The target was the iron-only hydrogenase system regulator from Eubacteriales.

Target sequence: MENRIAILGIIVEDRESSGEVNALLHEYGASIIGRMGLPHYRESCSIITIVMDSTIDTINALCGKLGRLKHVQVKSMMAK

Starting minibinder: GKVYVEVKRPEAARRYGSKEAEKLLREAEELLREFFGKRISDEDFKAYMEAFRALLSGKGTAYFELSQ

The predicted pose of the binder on its target:
């Protein structure tokens, strides 16, 4: 019910997963305040950070979906 | 390379005030430094966190130069 601010760090290690990550971020776009990233950092991985303003359930759902993608790592924190 | 920043809801971002934004920045820095680890250099991480500060200030799309 109550909105929280969350910060999600995302590492995408495979170009094939980038499309799926971007699709998920688009799906949750109404919950995202902002996005930043380093695409193809040093030709190794993409680094992404997003700030969400949403319910805990929505934040956890996105984290879970991202975490199921191959070669994608995600870490989140809720602002206190 | 450049840090890409996109602010989707600038009014929502700007509602944090300077005290809340600084606390959020410190907490985010701890999380992201540990999570990204050696994948990002210390110098580039500093620039990345400056881009994050711009995001929380509600500024529009921006690019920040990395040292290379």
């Amino acid at each position: 019910m109550e909105n929280r601010i969350a910060i999600l760090g995302i590492i995408v290690e495979d170009r094939e997963s980038s499309g799926e990550v971007n699709a998920l971020l688009h799906e949750y776009g109404a919950s995202i305040i902002g996005r930043m990233g380093l695409p193809h950092y040093r030709e190794s991985c993409s680094i992404i950070t997003i700030v969400m303003d949403s319910t805990i359930d929505t934040i956890n759902a996105l984290c879970g979906k991202l975490g199921r993608l191959k070669h994608v790592q995600v870490k989140s924190m809720m602002a206190k | 390379g450049k840090v890409y920043v996109e602010v989707k809801r600038p009014e929502a971002a700007r509602r944090y005030g300077s005290k809340e934004a600084e606390k959020l920045l410190r907490e985010a820095e701890e999380l992201l430094r540990e999570f990204f680890g050696k994948r990002i250099s210390d110098e580039d991480f500093k620039a990345y966190m400056e881009a994050f500060r711009a995001l929380l200030s509600g500024k529009g799309t921006a690019y920040f130069e990395l040292s290379q």

All structures and outcomes below come from computational predictions, not from measurements.

## Variant 1: F36→Y, F52→Y

Two binder rings each gained a hydroxyl. F36, in helix 2, had rested on target I11 and I47, and F52, in helix 3, on target I7, M36, T49 and V51. The variant underperformed the starting sequence in silico and was dropped. Y36 made hydrogen bonds to target T49 and the I48 backbone, while Y52 lost contact with T49. The new bonds may not have repaid the cost of burying polar groups.

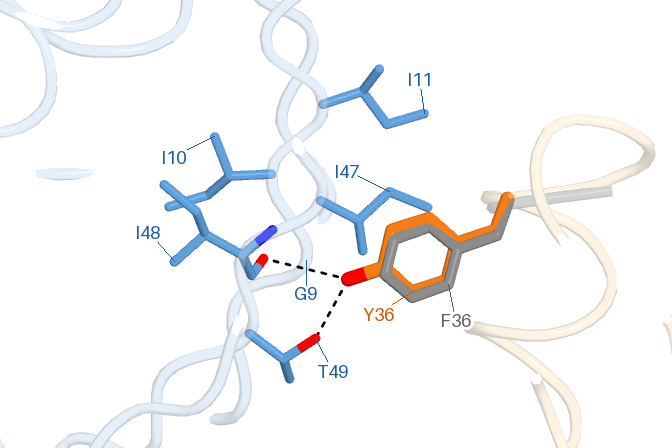
F36→Y, with the old side chain gray, the new one orange, and target residues including I11, I47 and T49 blue. Here and below, any dashes link polar atoms that lie close in one sampled model; the text counts only contacts that most of the models share.

## Variant 2: E27→S, Y48→V

Binder E27, in helix 2, had touched target M77. Y48, in helix 3, had spanned target M36, G37, L38, I47 and T49, hydrogen-bonding to both the side chain and backbone of T49. The result was expected to be a much weaker binder. S27 still reached M77, but V48 only grazed the target and made neither hydrogen bond. Removing the tyrosine was the likelier cause, since valine has neither its reach nor its hydroxyl.

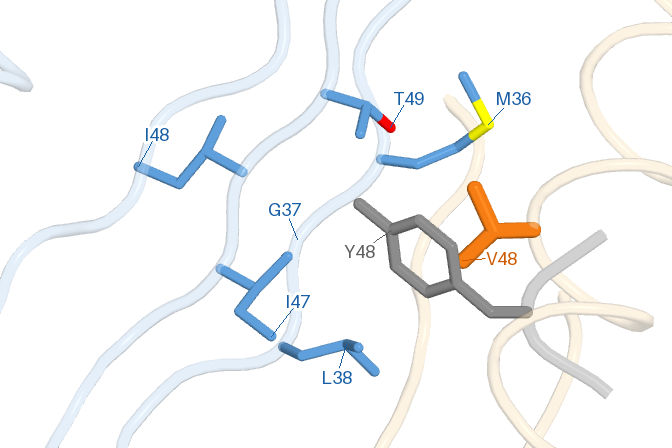
Y48→V beside target M36, L38, I47 and T49.

## Variant 3: F36→V, L66→K

Binder F36 had covered target I11 and I47, and loop residue L66 had lain against target L38 and Y41. Together the edits were predicted to be very harmful. V36 kept only I47, and K66 had no lasting contact. Both edits withdrew nonpolar surface from the interface, so either could have contributed.

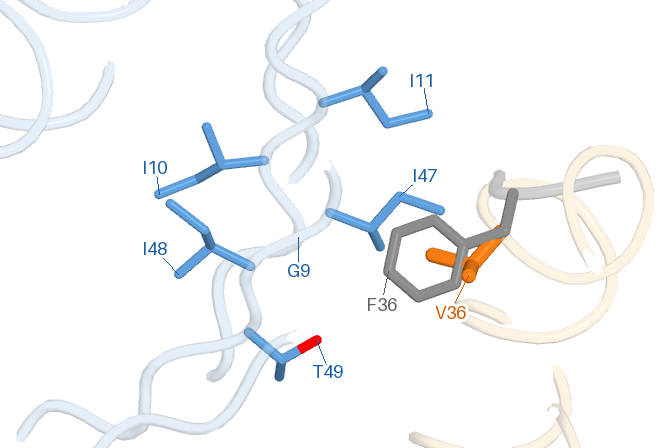
F36→V near target I11 and I47.

## Variant 4: R9→L, R39→F

Two binder loop arginines became hydrophobic. R9 had formed a salt bridge with target D53 and hydrogen bonds to the backbone of A30 and I33. R39 had paired with target E13 and touched I11 and C45. This variant underperformed the parent sequence in silico. L9 lost its hold on the target, while F39 lay against I11, E13 and C45 without a charge to offer. The missing polar interactions probably mattered.

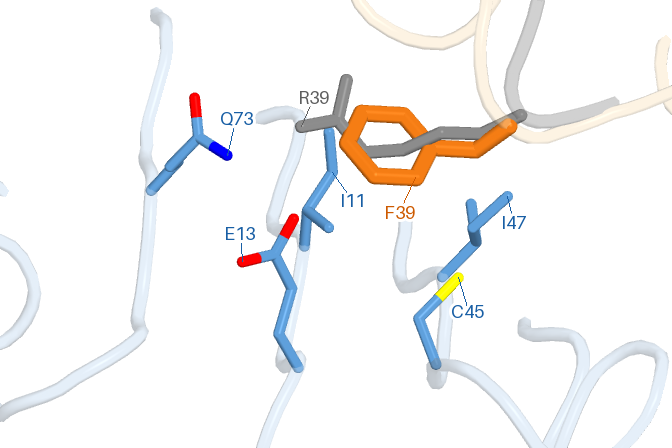
R39→F with target I11, E13 and C45.

## Variant 5: V7→I, K23→E

Binder V7, in strand 1, had only brushed target I33 and G34, as K23, in helix 2, had brushed target K80. The edits were predicted to be harmless but brought no gain and were not kept. The isoleucine stayed marginal and E23 made no steady contact, suggesting that little depended on either substitution.

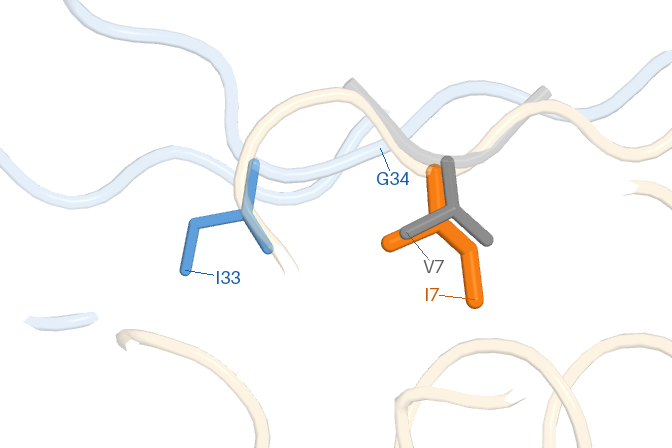
V7→I next to target I33 and G34.

## Variant 6: Y4→L, F52→L

In strand 1, binder Y4 had shared a backbone hydrogen bond with target G37. Binder F52 had covered target I7, M36, T49 and V51. In silico, the variant was about level with the parent sequence, which stayed in place. L4 kept the bond and added target P39. L52 retained only M36, but binder L56 now reached V51. A smaller hydrophobic residue seemed tolerable at position 52, perhaps because contacts elsewhere compensated.

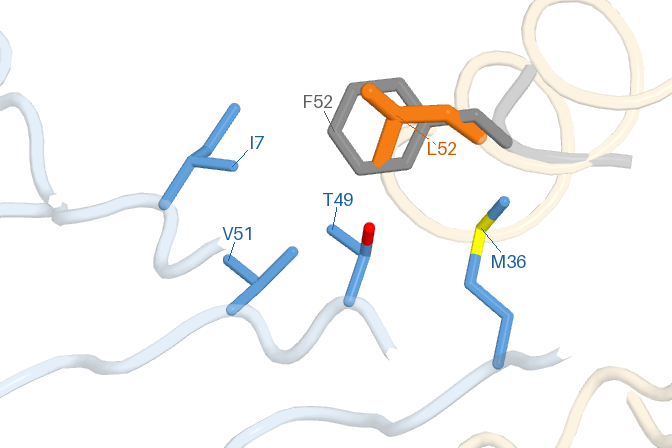
F52→L facing target I7, M36, T49 and V51.

## Variant 7: Y4→E, L31→F

Binder Y4 had bonded to target G37 through its backbone, and L31, in helix 2, had touched target K75 and M77. The variant was expected to be a stronger binder and became the parent sequence. F31 kept both contacts and extended to target I7 and S76, while E4 kept its bond and added P39. The larger ring plausibly covered the target's strands more fully, though the two edits were not tested separately.

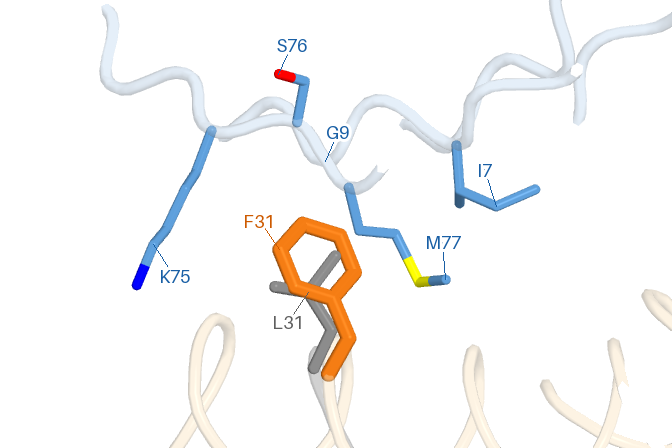
L31→F with target I7, K75, S76 and M77.

## Variant 8: A12→P, F52→H

Binder A12, in helix 1, had sat against target I33, and F52 against the patch of target I7, M36, T49 and V51. The pair was predicted to be harmful. P12 lost its contact, and H52 kept only I7 and M36. Proline may have strained the helix, and the more polar histidine ring may have suited the greasy patch poorly.

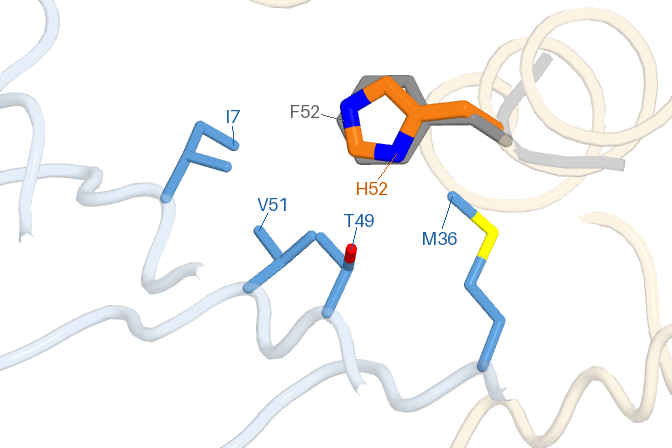
F52→H near target I7, M36, T49 and V51.

## Variant 9: L24→R, L66→Y

Binder L24, in helix 2, had contacted target I7, and L66 in this parent sequence had contacted target L38. Predicted binding hardly changed, and neither edit was kept. R24 left I7 and skimmed target A79 and K80, while Y66 reached both L38 and Y41. A gain in one place may have offset a loss in the other.

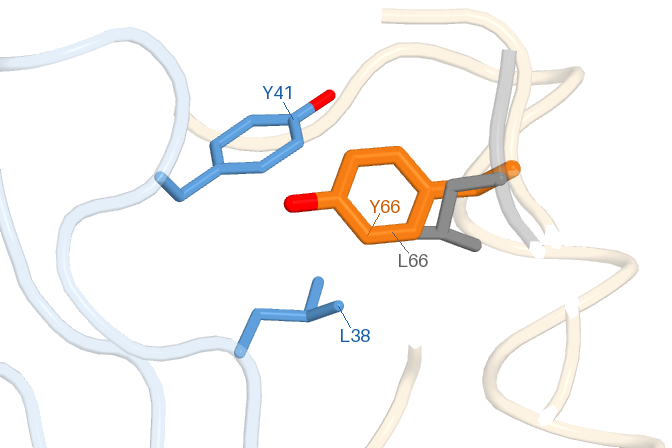
L66→Y beside target L38 and Y41.

## Variant 10: E4→P, K8→L

Binder E4 had bonded to target G37 and touched P39. Loop residue K8 had leaned on target I32 and shared a backbone hydrogen bond with I33. The edits were predicted to be harmless, and the parent sequence stood. L8 preserved both interactions. P4, lacking an amide hydrogen, lost the G37 bond and also left P39. This tolerance hinted that F31 had mattered more than E4 in variant 7.

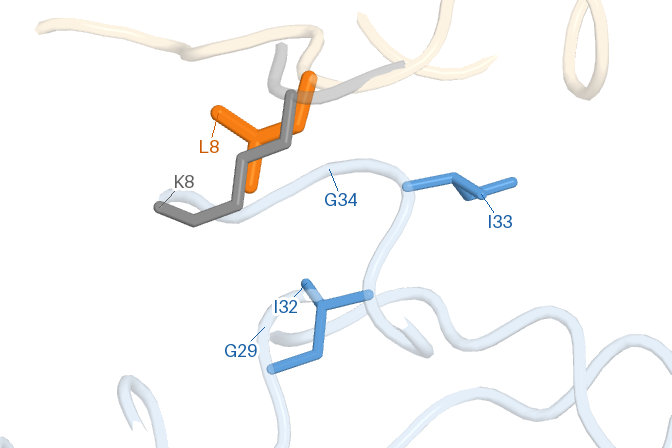
K8→L with target I32 and I33.

## Variant 11: E20→R, A47→V

Neither binder E20, in helix 2, nor A47, in helix 3, had been in steady contact with the target. The variant outperformed the parent sequence in silico, and both edits were carried forward. The new side chains also stayed off the target. Elsewhere, binder R39 settled against target E13 and binder V3 left target M36. These small shifts did not explain the gain.

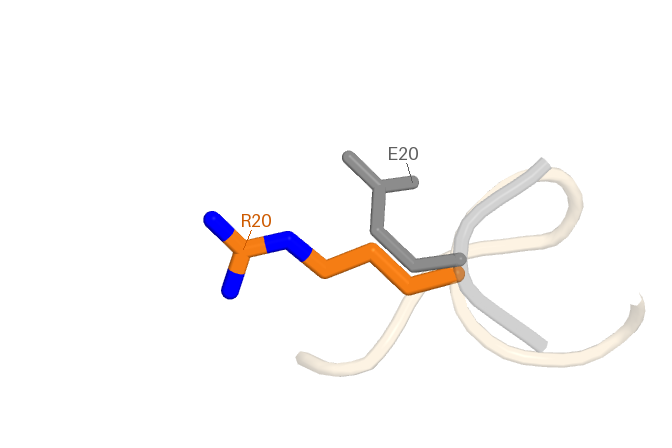
E20→R, with no target residue near enough to be drawn.

## Variant 12: V7→M, F52→N

Binder V7 had grazed target I33 and G34, while F52 had spanned target I7, M36, T49 and V51. A weaker binder was expected from these edits. M7 made fuller contact with I33, but N52 held only M36. Leucine had kept the same lone contact without an overall penalty, so asparagine's polarity was a likelier problem than its size.

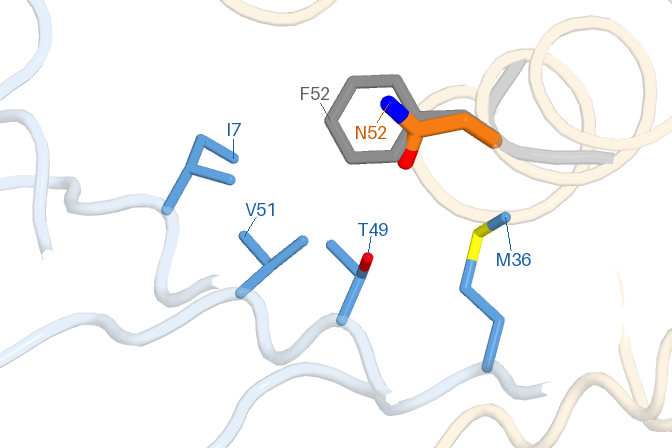
F52→N opposite target I7, M36, T49 and V51.

## Variant 13: L24→A, F52→D

Binder L24 and F52 had both touched target I7, with F52 also covering M36, T49 and V51. The variant underperformed by a wide margin in silico. A24 still reached I7, but D52 scarcely met M36, and binder E4 and E6 lost their backbone bonds to target G37 and R35. A charge facing the hydrophobic patch probably disturbed the fit as far away as the strand.

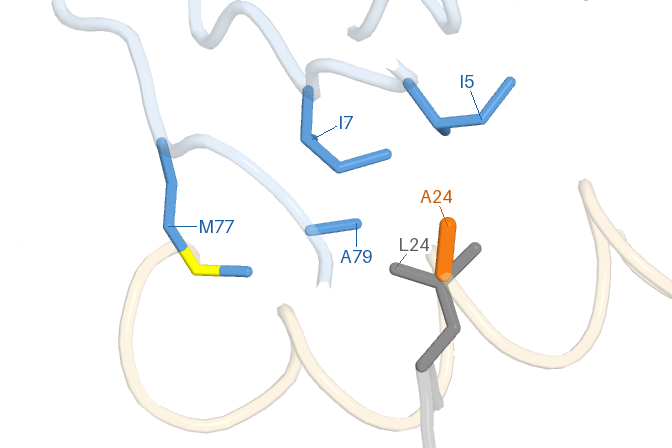
L24→A near target I5, I7, M77 and A79.

## Variant 14: V3→A, A28→V

Binder V3, in strand 1, had rested on target L38, and A28, in helix 2, had lightly touched target I7 and M77. The edits were predicted to be harmful. A3 hardly reached L38. V28 pressed against I7 and M77, but binder L24 and E27 lost their respective contacts with those residues. The valine may have crowded out its neighbors while the strand lost useful packing.

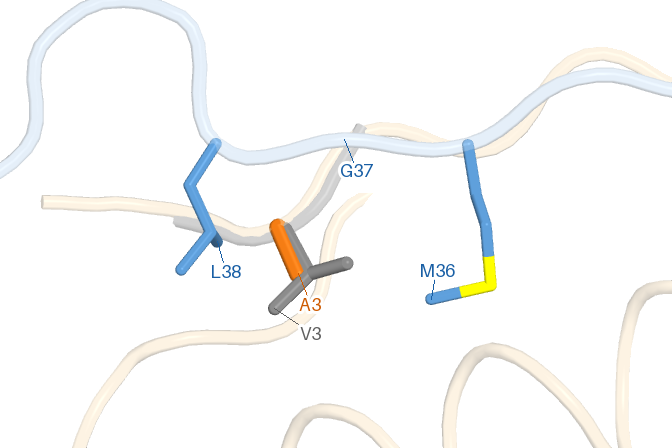
V3→A with target M36, G37 and L38.

## Variant 15: F36→N, Y48→L

Binder F36 had covered target G9, I11 and I47. Binder Y48 had lain across target M36 to L38 and I47, with hydrogen bonds to T49. This was expected to be a far weaker binder. The complex could not be modelled reliably, so no new contacts could be assigned. Losing both aromatic residues probably removed too much of the interface's core.

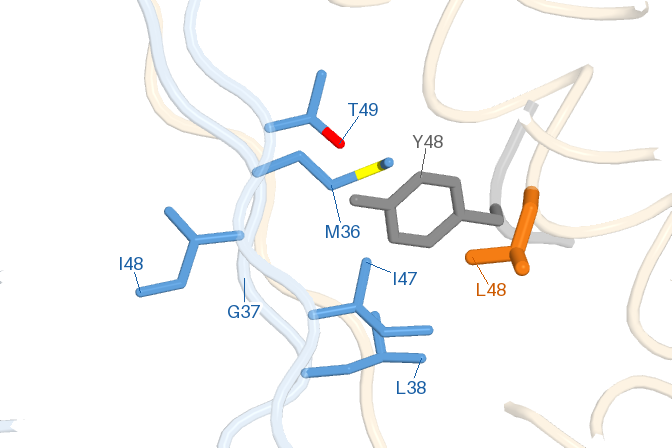
Y48→L with target M36, L38, I47 and T49.

## Variant 16: Y16→M, I40→L

Binder Y16, in helix 1, had touched target I5, and loop residue I40 had touched target Y41. The edits were predicted to be helpful and entered the parent sequence. M16 made no steady contact, L40 stayed on Y41, and binder R9 gained target I32. Some contacts elsewhere were lost, leaving no clear explanation for the improvement.

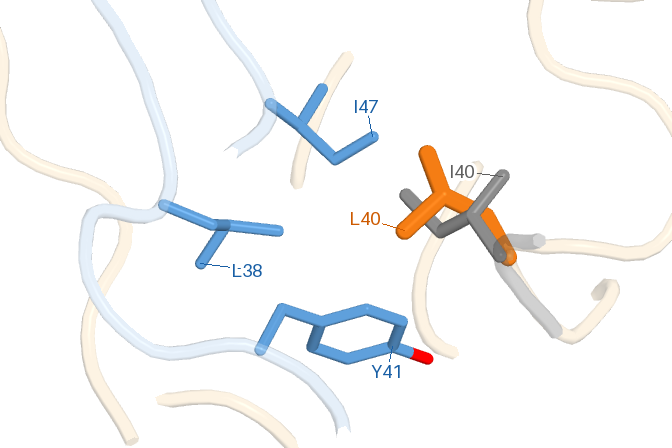
I40→L beside target L38, Y41 and I47.

## Variant 17: S18→A, F35→V

In helix 2, binder S18 had made no lasting contact, while F35 had spread over target G9 to I11 and Q73 to K75. The variant roughly matched the parent sequence in silico and was not kept. A18 stayed off the target, V35 retained G9 and K75, and binder F36 picked up target I10. The neighboring ring may have partly compensated.

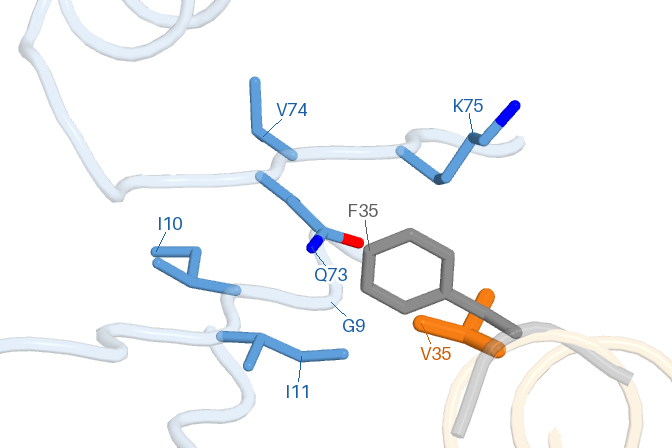
F35→V with target G9, I10, I11, Q73, V74 and K75.

## What the predictions favored

The best design was variant 16, carrying Y4→E, Y16→M, E20→R, L31→F, I40→L and A47→V. It was expected to be a much stronger binder than the starting design, and its interface was predicted with confidence.

Final sequence: GKVEVEVKRPEAARRMGSKRAEKLLREAEEFLREFFGKRLSDEDFKVYMEAFRALLSGKGTAYFELSQ

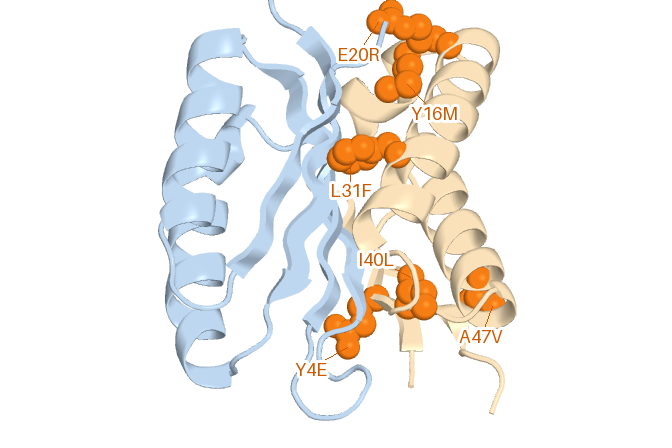
The final complex, with the target pale blue, the binder pale orange, and side chains that differ from the start as orange spheres.

The predictions favored hydrophobic side chains from binder helices 2 and 3 covering the target's strands. Since edits came in pairs, each position's role remained an inference. The core appeared to want tyrosine at binder position 48, bonded to target T49, and phenylalanine at 36, over target I11 and I47. Position 52, facing target M36, suited phenylalanine and tolerated leucine. Phenylalanine at 31, reaching target I7 and M77, accompanied a gain, whereas binder F35 could shrink to valine despite its broad contacts.

Around this core, the favored design paired its backbone with target I33, R35 and G37, placed binder V3 and L66 on target L38, and kept binder arginines 9 and 39, the latter paired with target E13. The predictions disfavored variants with polar or charged residues at binder position 52, smaller or more polar ones at 36, aliphatic ones at 48, or both loop arginines made hydrophobic.